# Fitting a nanobody to UPF0235 protein A2Z05_01515

A surface that mixes charged side chains with scattered nonpolar ones poses a difficult problem: a binder must cover the nonpolar groups while compensating any polar group that it strips of water. The site considered here, on UPF0235 protein A2Z05_01515 from Chloroflexota, spread such a mixture across a strand, helices and loops, including the end of the chain.

Target sequence: MNQLSTSGQGSQRLSVKVTPHAGRSEITGFSDGVLRVRIAAPPVEGRANRELIDLLSRALGLGKSSLTIIKGQTSRQKVVAVAGITREEIIKRLSV

Starting nanobody: EVQLVESGGGLVQAGGSLRLSCVASGITLSSRAMAWYRQPPGNERDWVATINSRGTFYADSVKGRFTVSRDNAKNTLYLQMNSLEPEDTATYYCWDIYRSIWGQGTLVTVSS

Modelled complex:
């Protein structure tokens, strides 16, 4: 069930640290509540952020509309709002 | 050097079953977070199932019908698909979540 009408209230916050990378975009770790990723995109705001959302969509099994960068649009330290699943489920899906 | 190769797809009647395989080389699957995705014709890839250290997880559309598993001795990931419906028609991919590595895919066609 879900909830797009509950944006902000039904959304979970995911802290992300982004490292630029010439290879493929990938998750490199998840610990202490921070997801670490490498993003293969130019350091142009729109492109790197779009690639991040695409990567998270695949890793979490969610549509891109469920994922919004709410903080750190131009920073390597970002916060992504995740709608439609609980924090416990986010942790389970991102676990190794 | 890392490679994932899916197989086991084919044409099957609605209500039937198939087991897909994903053989890995260059990595050991037993310590990985792995997933199955599918891409219906003309659509984006949809998540199907994940297996990791916390268990197995499924999209609502396949719960109770599909089971993900792995055989560490064969370094192979499986997707057992039962009670197949025409809506399950897609190319199925296995995926190493952390390394963002996809296989080439295996086509499943479910006819009515």
């Amino acid at each position: 069930m879900n909830q797009l009408s509950t944006s902000g209230q039904g959304s979970q916050r995911l802290s992300v640290k982004v490292t630029p990378h010439a290879g493929r975009s990938e998750i490199t770790g998840f610990s202490d509540g921070v997801l670490r990723v490498r993003i293969a995109a130019p350091p142009v705001e729109g492109r790197a952020n779009r690639e991040l959302i695409d990567l998270l969509s695949r890793a979490l099994g969610l549509g891109k509309s469920s994922l919004t960068i709410i903080k750190g649009q131009t920073s390597r330290q970002k916060v992504v709002a995740v709608a439609g699943i609980t924090r416990e489920e986010i942790i389970k899906r991102l676990s190794v | 050097e890392v490679q994932l190769v899916e197989s086991g797809g084919g044409l099957v009647q609605a209500g039937g079953s198939l087991r897909l395989s994903c053989v890995a080389s260059g990595i050991t699957l037993s310590s990985r977070a792995m997933a199955w995705y599918r891409q219906p014709p003309g659509n984006e890839r949809d998540w199907v199932a994940t297996i990791n250290s916390r268990g197995t997880f499924y999209a609502d559309s396949v719960k109770g019908r599909f089971t993900v598993s792995r055989d560490n001795a064969k370094n192979t990931l499986y997707l057992q698909m039962n009670s197949l419906e025409p809506e399950d028609t897609a190319t199925y991919y296995c995926w190493d979540i952390y390394r963002s590595i996809w296989g080439q895919g295996t086509l499943v066609t479910v006819s009515s």

All structures and binding effects described here were predicted by computation, and none was measured in an experiment. Residues were numbered sequentially along each chain, without an antibody numbering scheme. Each variant was made from, and compared with, the current lead, meaning the best design up to that point. The first lead was the starting nanobody, which could not be placed on the target with confidence.

Variant 1. The changes p.Thr28Ile/p.Arg99Lys, in the binding loops CDR1 and CDR3, were predicted to improve binding greatly. A defined complex emerged, in which binder Lys99 formed a salt bridge with Glu26 on the target strand, while binder Ile28 found no consistent partner. Arginine is also positive, so charge alone could not explain the gain, and neither change was tested separately. Both were carried forward.

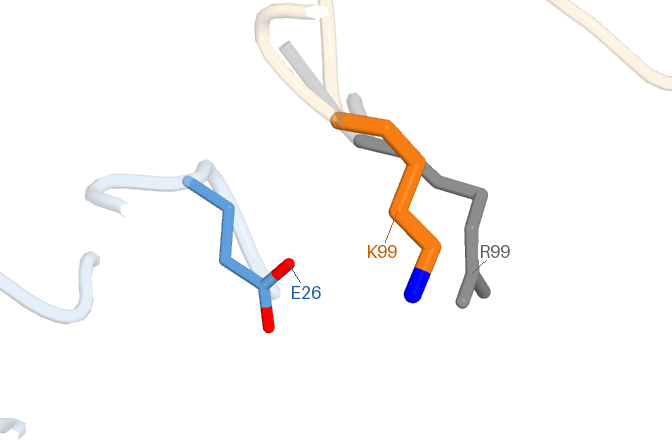
The p.Arg99Lys change beside target Glu26, with the old side chain in gray, the new one in orange and the target residue in blue. Each close-up shows one of several predicted models, with close polar atoms joined by dashes; the description keeps to bonds found in a majority of the models.

Variant 2. With p.Ser31Phe in CDR1, predicted binding was sharply reduced. Serine had grazed the target's terminal Val96, whereas phenylalanine made no lasting contact, although binder Tyr98 gained packing against target Thr28. The large ring may have disturbed the loop, but the contacts did not account for so large a loss. The current lead was kept.

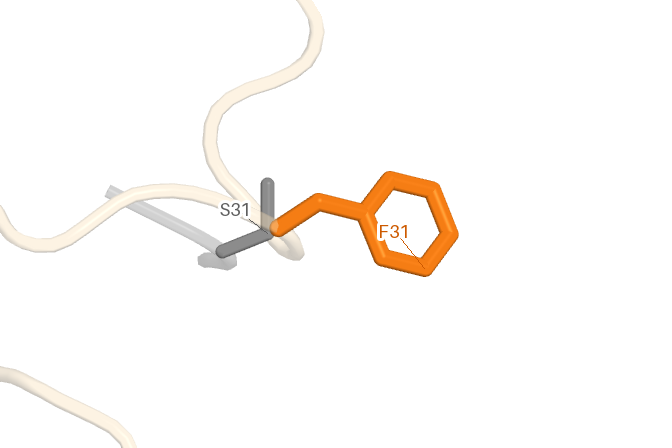
The p.Ser31Phe change, with no target residue near enough to be drawn.

Variant 3. The CDR3 change p.Lys99Pro gave a poorer predicted binder and was dropped. The salt bridge gave way to faint contacts with target Arg24, Glu26 and Ile27. Binder Tyr98 also lost its backbone hydrogen bond with target Ile27, and binder Arg54 and Ser100 no longer lay against target Lys92 and Arg24, respectively. Proline restricts backbone geometry, so it probably reshaped the loop as well as removing a charge.

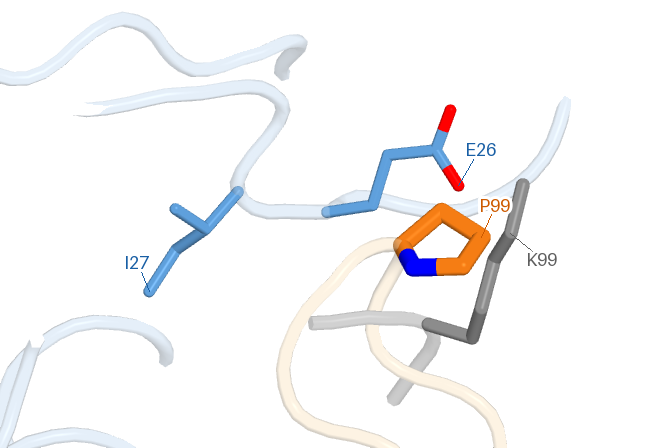
The p.Lys99Pro change with target Glu26 and Ile27.

Variant 4. In CDR2, p.Arg54Asp brought a large predicted loss and was not kept. Like arginine, aspartate rested against target Lys92 and hydrogen-bonded to target Ser95, but it no longer packed against that serine. Binder Asn52 lost its bond to the Ser95 backbone, while binder Trp47 and Ser100 lost packing with target Arg93 and Arg24, respectively. An acid beside a lysine looks attractive, yet the shorter side chain apparently unsettled the wider interface.

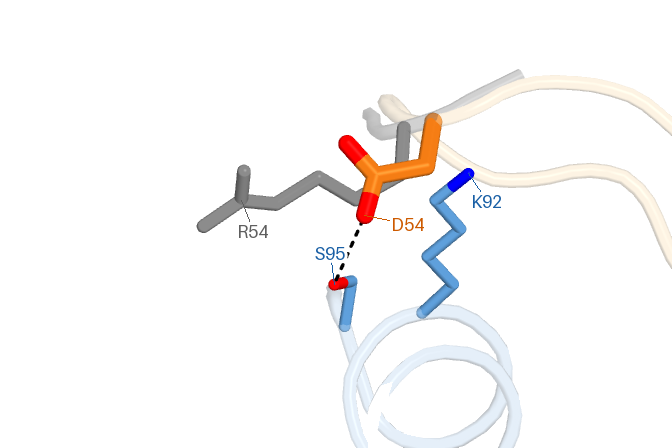
The p.Arg54Asp change with target Lys92 and Ser95.

Variant 5. The pair p.Ser53Arg/p.Lys99Ser was predicted to impair binding severely, and the current lead stood. Binder Ser53 in CDR2 had hydrogen-bonded to the backbone of target Val96 through both its backbone and its hydroxyl, and binder Lys99 had paired with target Glu26. Afterwards, no reliable complex was found. Crowding at the target's terminus, loss of the salt bridge, or both could have been responsible.

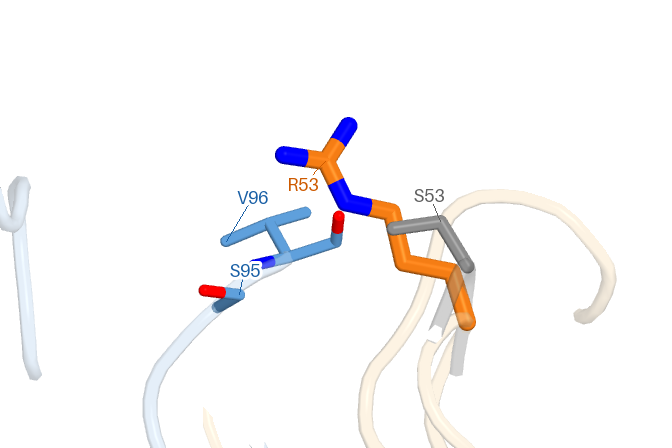
The p.Ser53Arg change with target Ser95 and Val96.

Variant 6. Predicted binding was greatly reduced by p.Tyr98Ile in CDR3, which was discarded. Tyrosine had linked separate parts of the target, pairing backbone to backbone with Ile27, lying against Ile27 and Val96, and hydrogen-bonding to the Leu94 backbone. With isoleucine, the binder's placement became uncertain. A shorter, branched side chain without a hydroxyl probably could not span that gap.

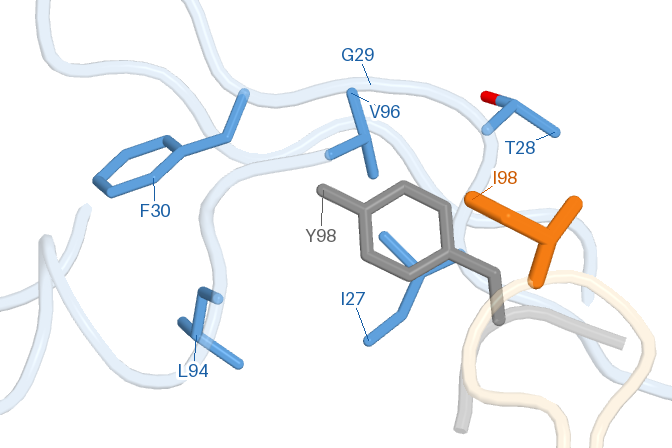
The p.Tyr98Ile change with target Ile27 to Phe30, Leu94 and Val96.

Variant 7. Combining p.Ser53Ala/p.Ile97Asn produced a much poorer predicted binder, and neither change was kept. Alanine removed the hydroxyl that had bonded to the target Val96 backbone, while asparagine put a polar amide where binder Ile97 had covered target Ala59. No convincing arrangement of the complex remained, and either change might have caused that.

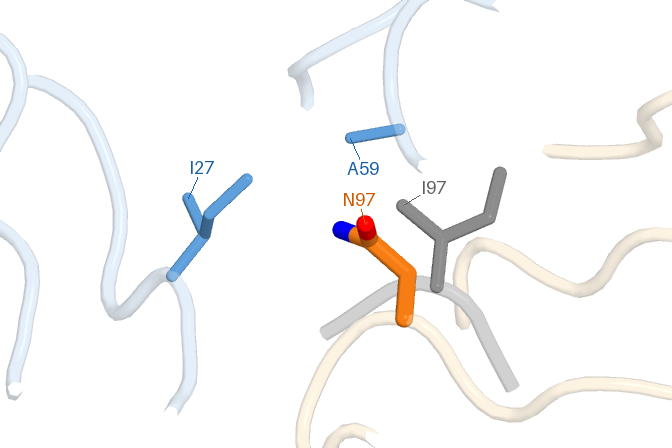
The p.Ile97Asn change with target Ile27 and Ala59.

Variant 8. The CDR1 change p.Arg32Ser brought a large predicted gain and entered the current lead. Both side chains only brushed target Val96, so the differences lay elsewhere. Binder Phe57 gained packing with target Arg93, binder Tyr98 reached target Gly29, and the backbone of binder Lys99 bonded to target Arg24, although binder Ala33 eased away from Val96. Removing a bulky, charged side chain may have let the neighbouring loops settle more closely.

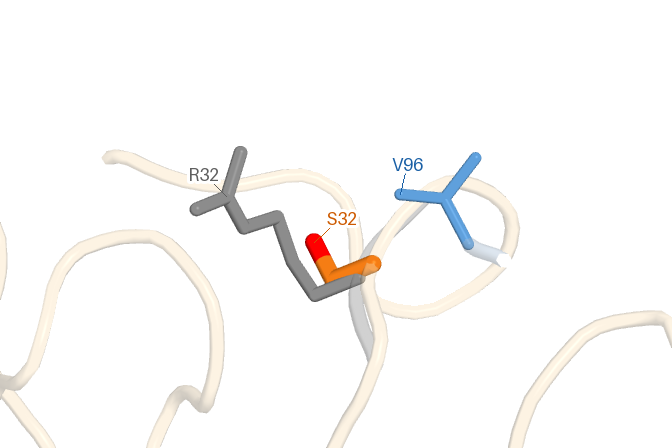
The p.Arg32Ser change with target Val96.

Variant 9. Together, p.Ser31Asp/p.Phe57Ile were predicted to impair binding and were set aside. Aspartate skimmed target Val96 as serine had, and isoleucine preserved the packing against target Lys92 and Arg93. Binder Arg54 gained a hydrogen bond to target Ser95, while binder Ser100 lost packing with target Arg24. These modest shifts did not clearly explain the loss or single out either change.

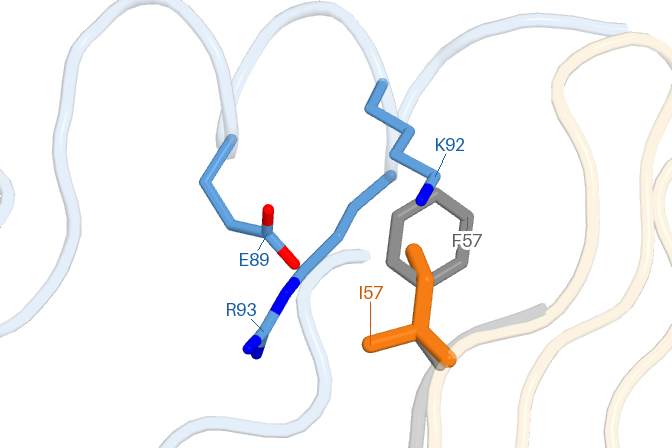
The p.Phe57Ile change with target Glu89, Lys92 and Arg93.

Variant 10. A large predicted loss followed p.Arg54Glu/p.Tyr98Ile, leaving the current lead in place. Arginine had lain against target Lys92 and Ser95, and tyrosine had joined the target's strand to its terminal segment. The variant could not be positioned reliably. Isoleucine had done similar damage alone in variant 6, so the effect of glutamate remained unknown.

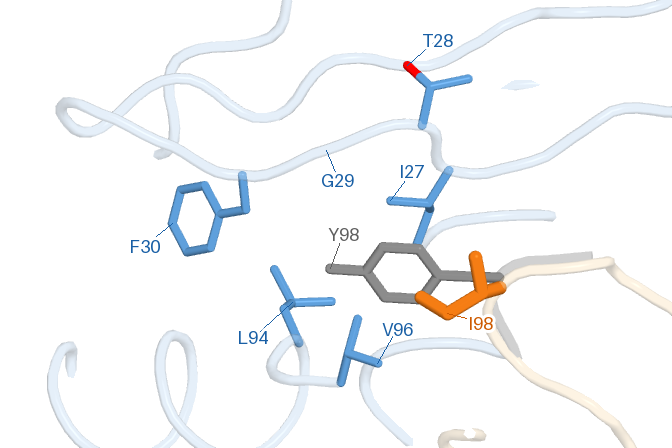
The p.Tyr98Ile change near target Ile27, Gly29, Leu94 and Val96.

Variant 11. The CDR2 change p.Asn52Tyr made a far poorer predicted binder and was rejected. Asparagine had hydrogen-bonded to the backbone of target Lys92 and Ser95 while nestling against Ser95 and Val96. Tyrosine left no well-defined complex, probably because its ring was too large and its hydroxyl too distant to replace the compact amide.

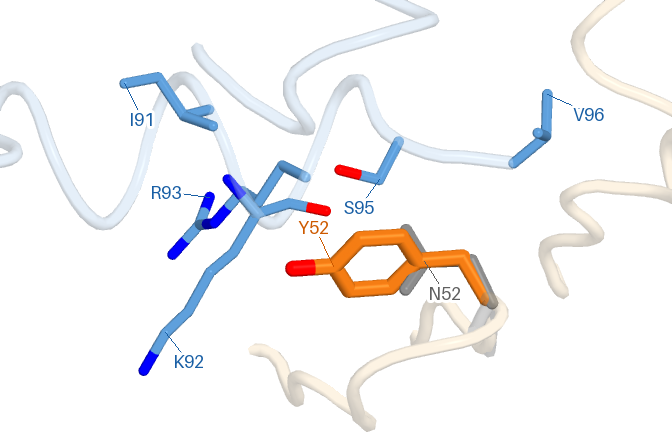
The p.Asn52Tyr change laid onto the earlier design's pose, with target Ile91, Lys92, Arg93, Ser95 and Val96.

Variant 12. With p.Ala33Ile/p.Ile101Trp, predicted binding was strongly reduced, and the pair was dropped. Binder Ala33 in CDR1 had lightly touched target Ser95 and Val96, and binder Ile101 in CDR3 had leaned on target Arg24. Enlarging both left the binding arrangement unresolved. Crowding was plausible, but this variant alone could not locate it.

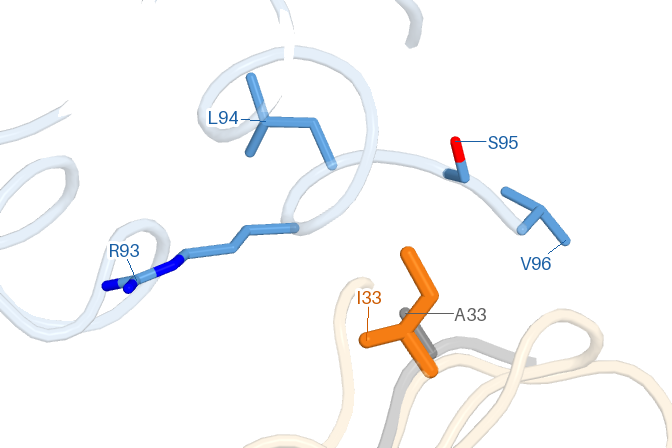
The p.Ala33Ile change with target Arg93 to Val96.

Variant 13. After p.Ser31Arg, predicted binding was essentially unchanged, and the current lead retained serine. Arginine made the same glancing contact with target Val96. Size alone therefore seemed not to explain variant 2: a flexible, charged side chain may have turned toward water more readily than a phenyl ring.

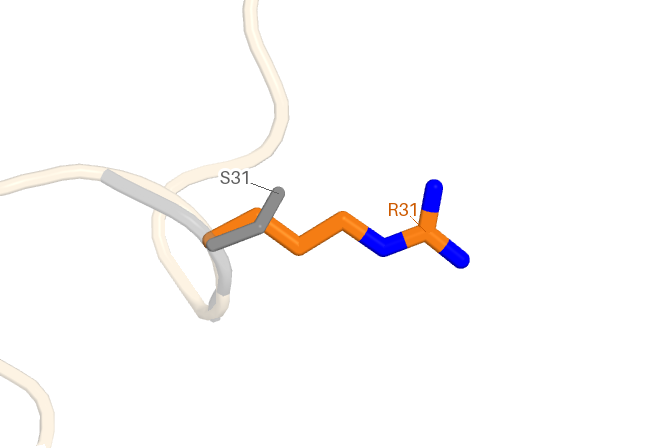
The p.Ser31Arg change, with no target residue close enough to appear.

Variant 14. The change p.Tyr98Arg was predicted to impair binding greatly and was not adopted. Arginine preserved the hydrogen bonds with target Ile27 and Leu94 and the packing against Ile27 and Val96, losing only the contact with target Gly29. The contacts thus explained little. Tyrosine's ring may have filled the space better while avoiding the cost of partly burying a charge.

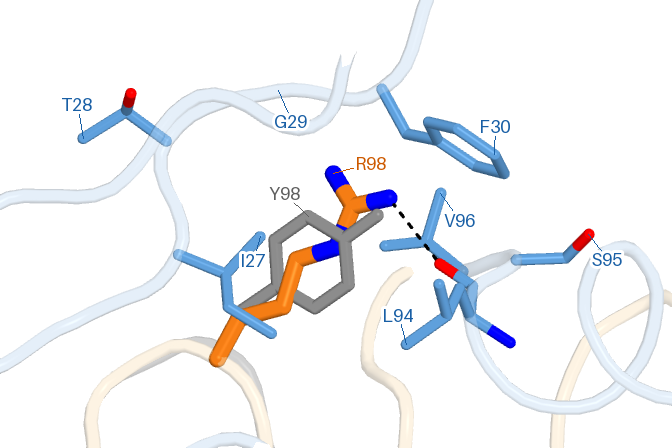
The p.Tyr98Arg change with target Ile27 to Phe30 and Leu94 to Val96.

Variant 15. Introducing p.Asn52Met caused a large predicted loss, so asparagine stayed. Methionine could not donate the side-chain hydrogen bonds made to the backbone of target Lys92 and Ser95, and no dependable placement emerged. Taken with variant 11, this suggested that the position needed a short polar side chain, since a flexible replacement also fared badly.

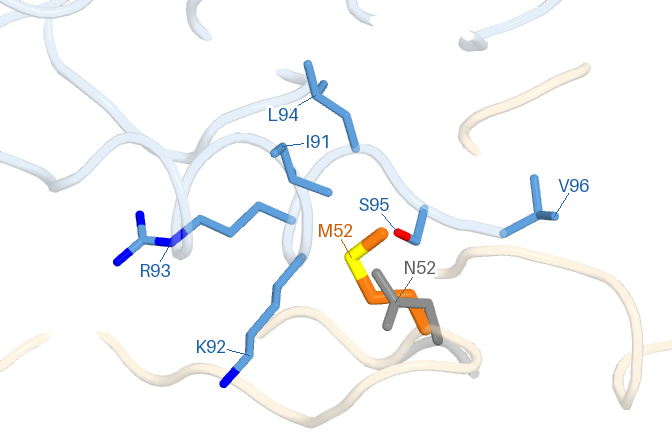
The p.Asn52Met change laid onto the earlier design's pose, with target Ile91 to Val96.

Variant 16. The CDR3 change p.Ser100Asn gave a better predicted binder, which became the current lead. Asparagine kept serine's packing against target Arg24 and its hydrogen bond to the target Ser25 backbone, and added packing against Ser25. Binder Ala33 also settled back against target Val96. The slightly longer side chain probably fitted this target loop more fully without giving up polarity.

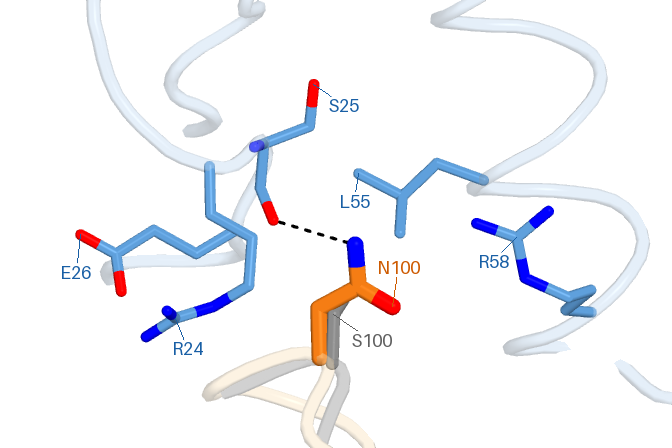
The p.Ser100Asn change with target Arg24, Ser25, Glu26, Leu55 and Arg58.

Variant 17. On its own, p.Ile101Trp left predicted binding about the same and was not carried forward. Tryptophan lay against target Arg24 as isoleucine had, although the backbone of binder Lys99 lost its bond to that residue. This tolerance pointed to p.Ala33Ile as the likelier source of the loss in variant 12, though the two variants came from different leads.

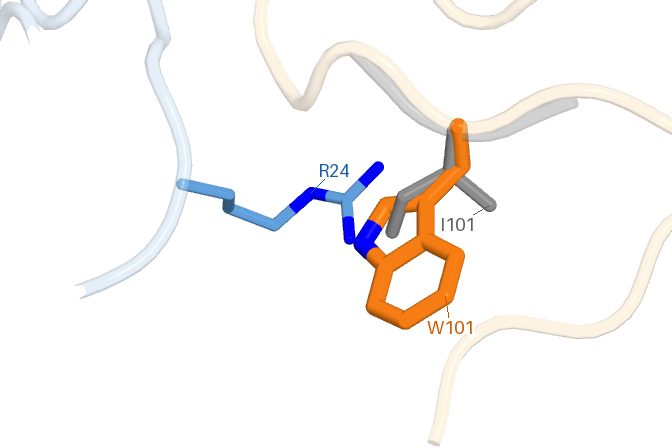
The p.Ile101Trp change with target Arg24.

The best design overall was variant 16, carrying p.Thr28Ile/p.Arg32Ser/p.Arg99Lys/p.Ser100Asn. It was a far better predicted binder than the starting nanobody, with a confidently modelled interface.

Final sequence: EVQLVESGGGLVQAGGSLRLSCVASGIILSSSAMAWYRQPPGNERDWVATINSRGTFYADSVKGRFTVSRDNAKNTLYLQMNSLEPEDTATYYCWDIYKNIWGQGTLVTVSS

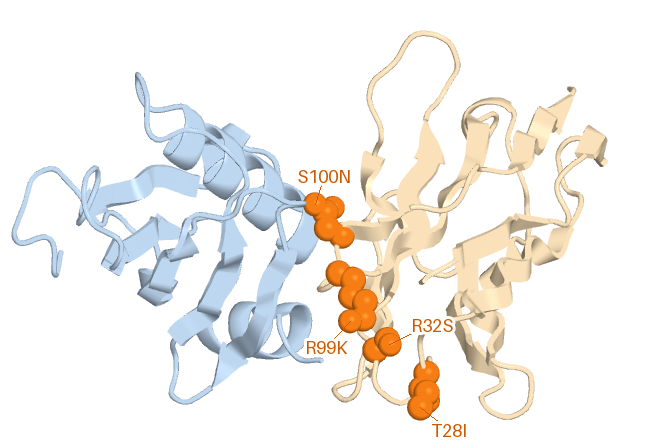
The whole final complex, with the target in pale blue, the binder in pale orange and the side chains that differ from the start as orange spheres.

The predictions favored a binder that hydrogen-bonded to the target's backbone and packed closely around those bonds. In CDR3, aromatic Tyr98 linked the target's strand and terminal segment, while in CDR2, small polar Asn52 and Ser53 held the end of the target chain. Binder position 100 favored asparagine over serine, and position 54 favored arginine over aspartate. Lysine suited binder position 99, although in the final model it bonded through its backbone to target Arg24, and the earlier salt bridge was no longer evident.

Around this core, binder Phe57 and Trp47 met target Arg93, and binder Tyr37, Trp95, Ile97 and Trp102 covered the helical patch at target Arg58 and Ala59, though none of these was changed in isolation. The predictions also favored a small residue at binder position 32, and probably at 33, while tolerating arginine at 31 and tryptophan at 101. They argued against phenylalanine at binder position 31, bulky replacements at 52, isoleucine or arginine at 98, and proline at 99.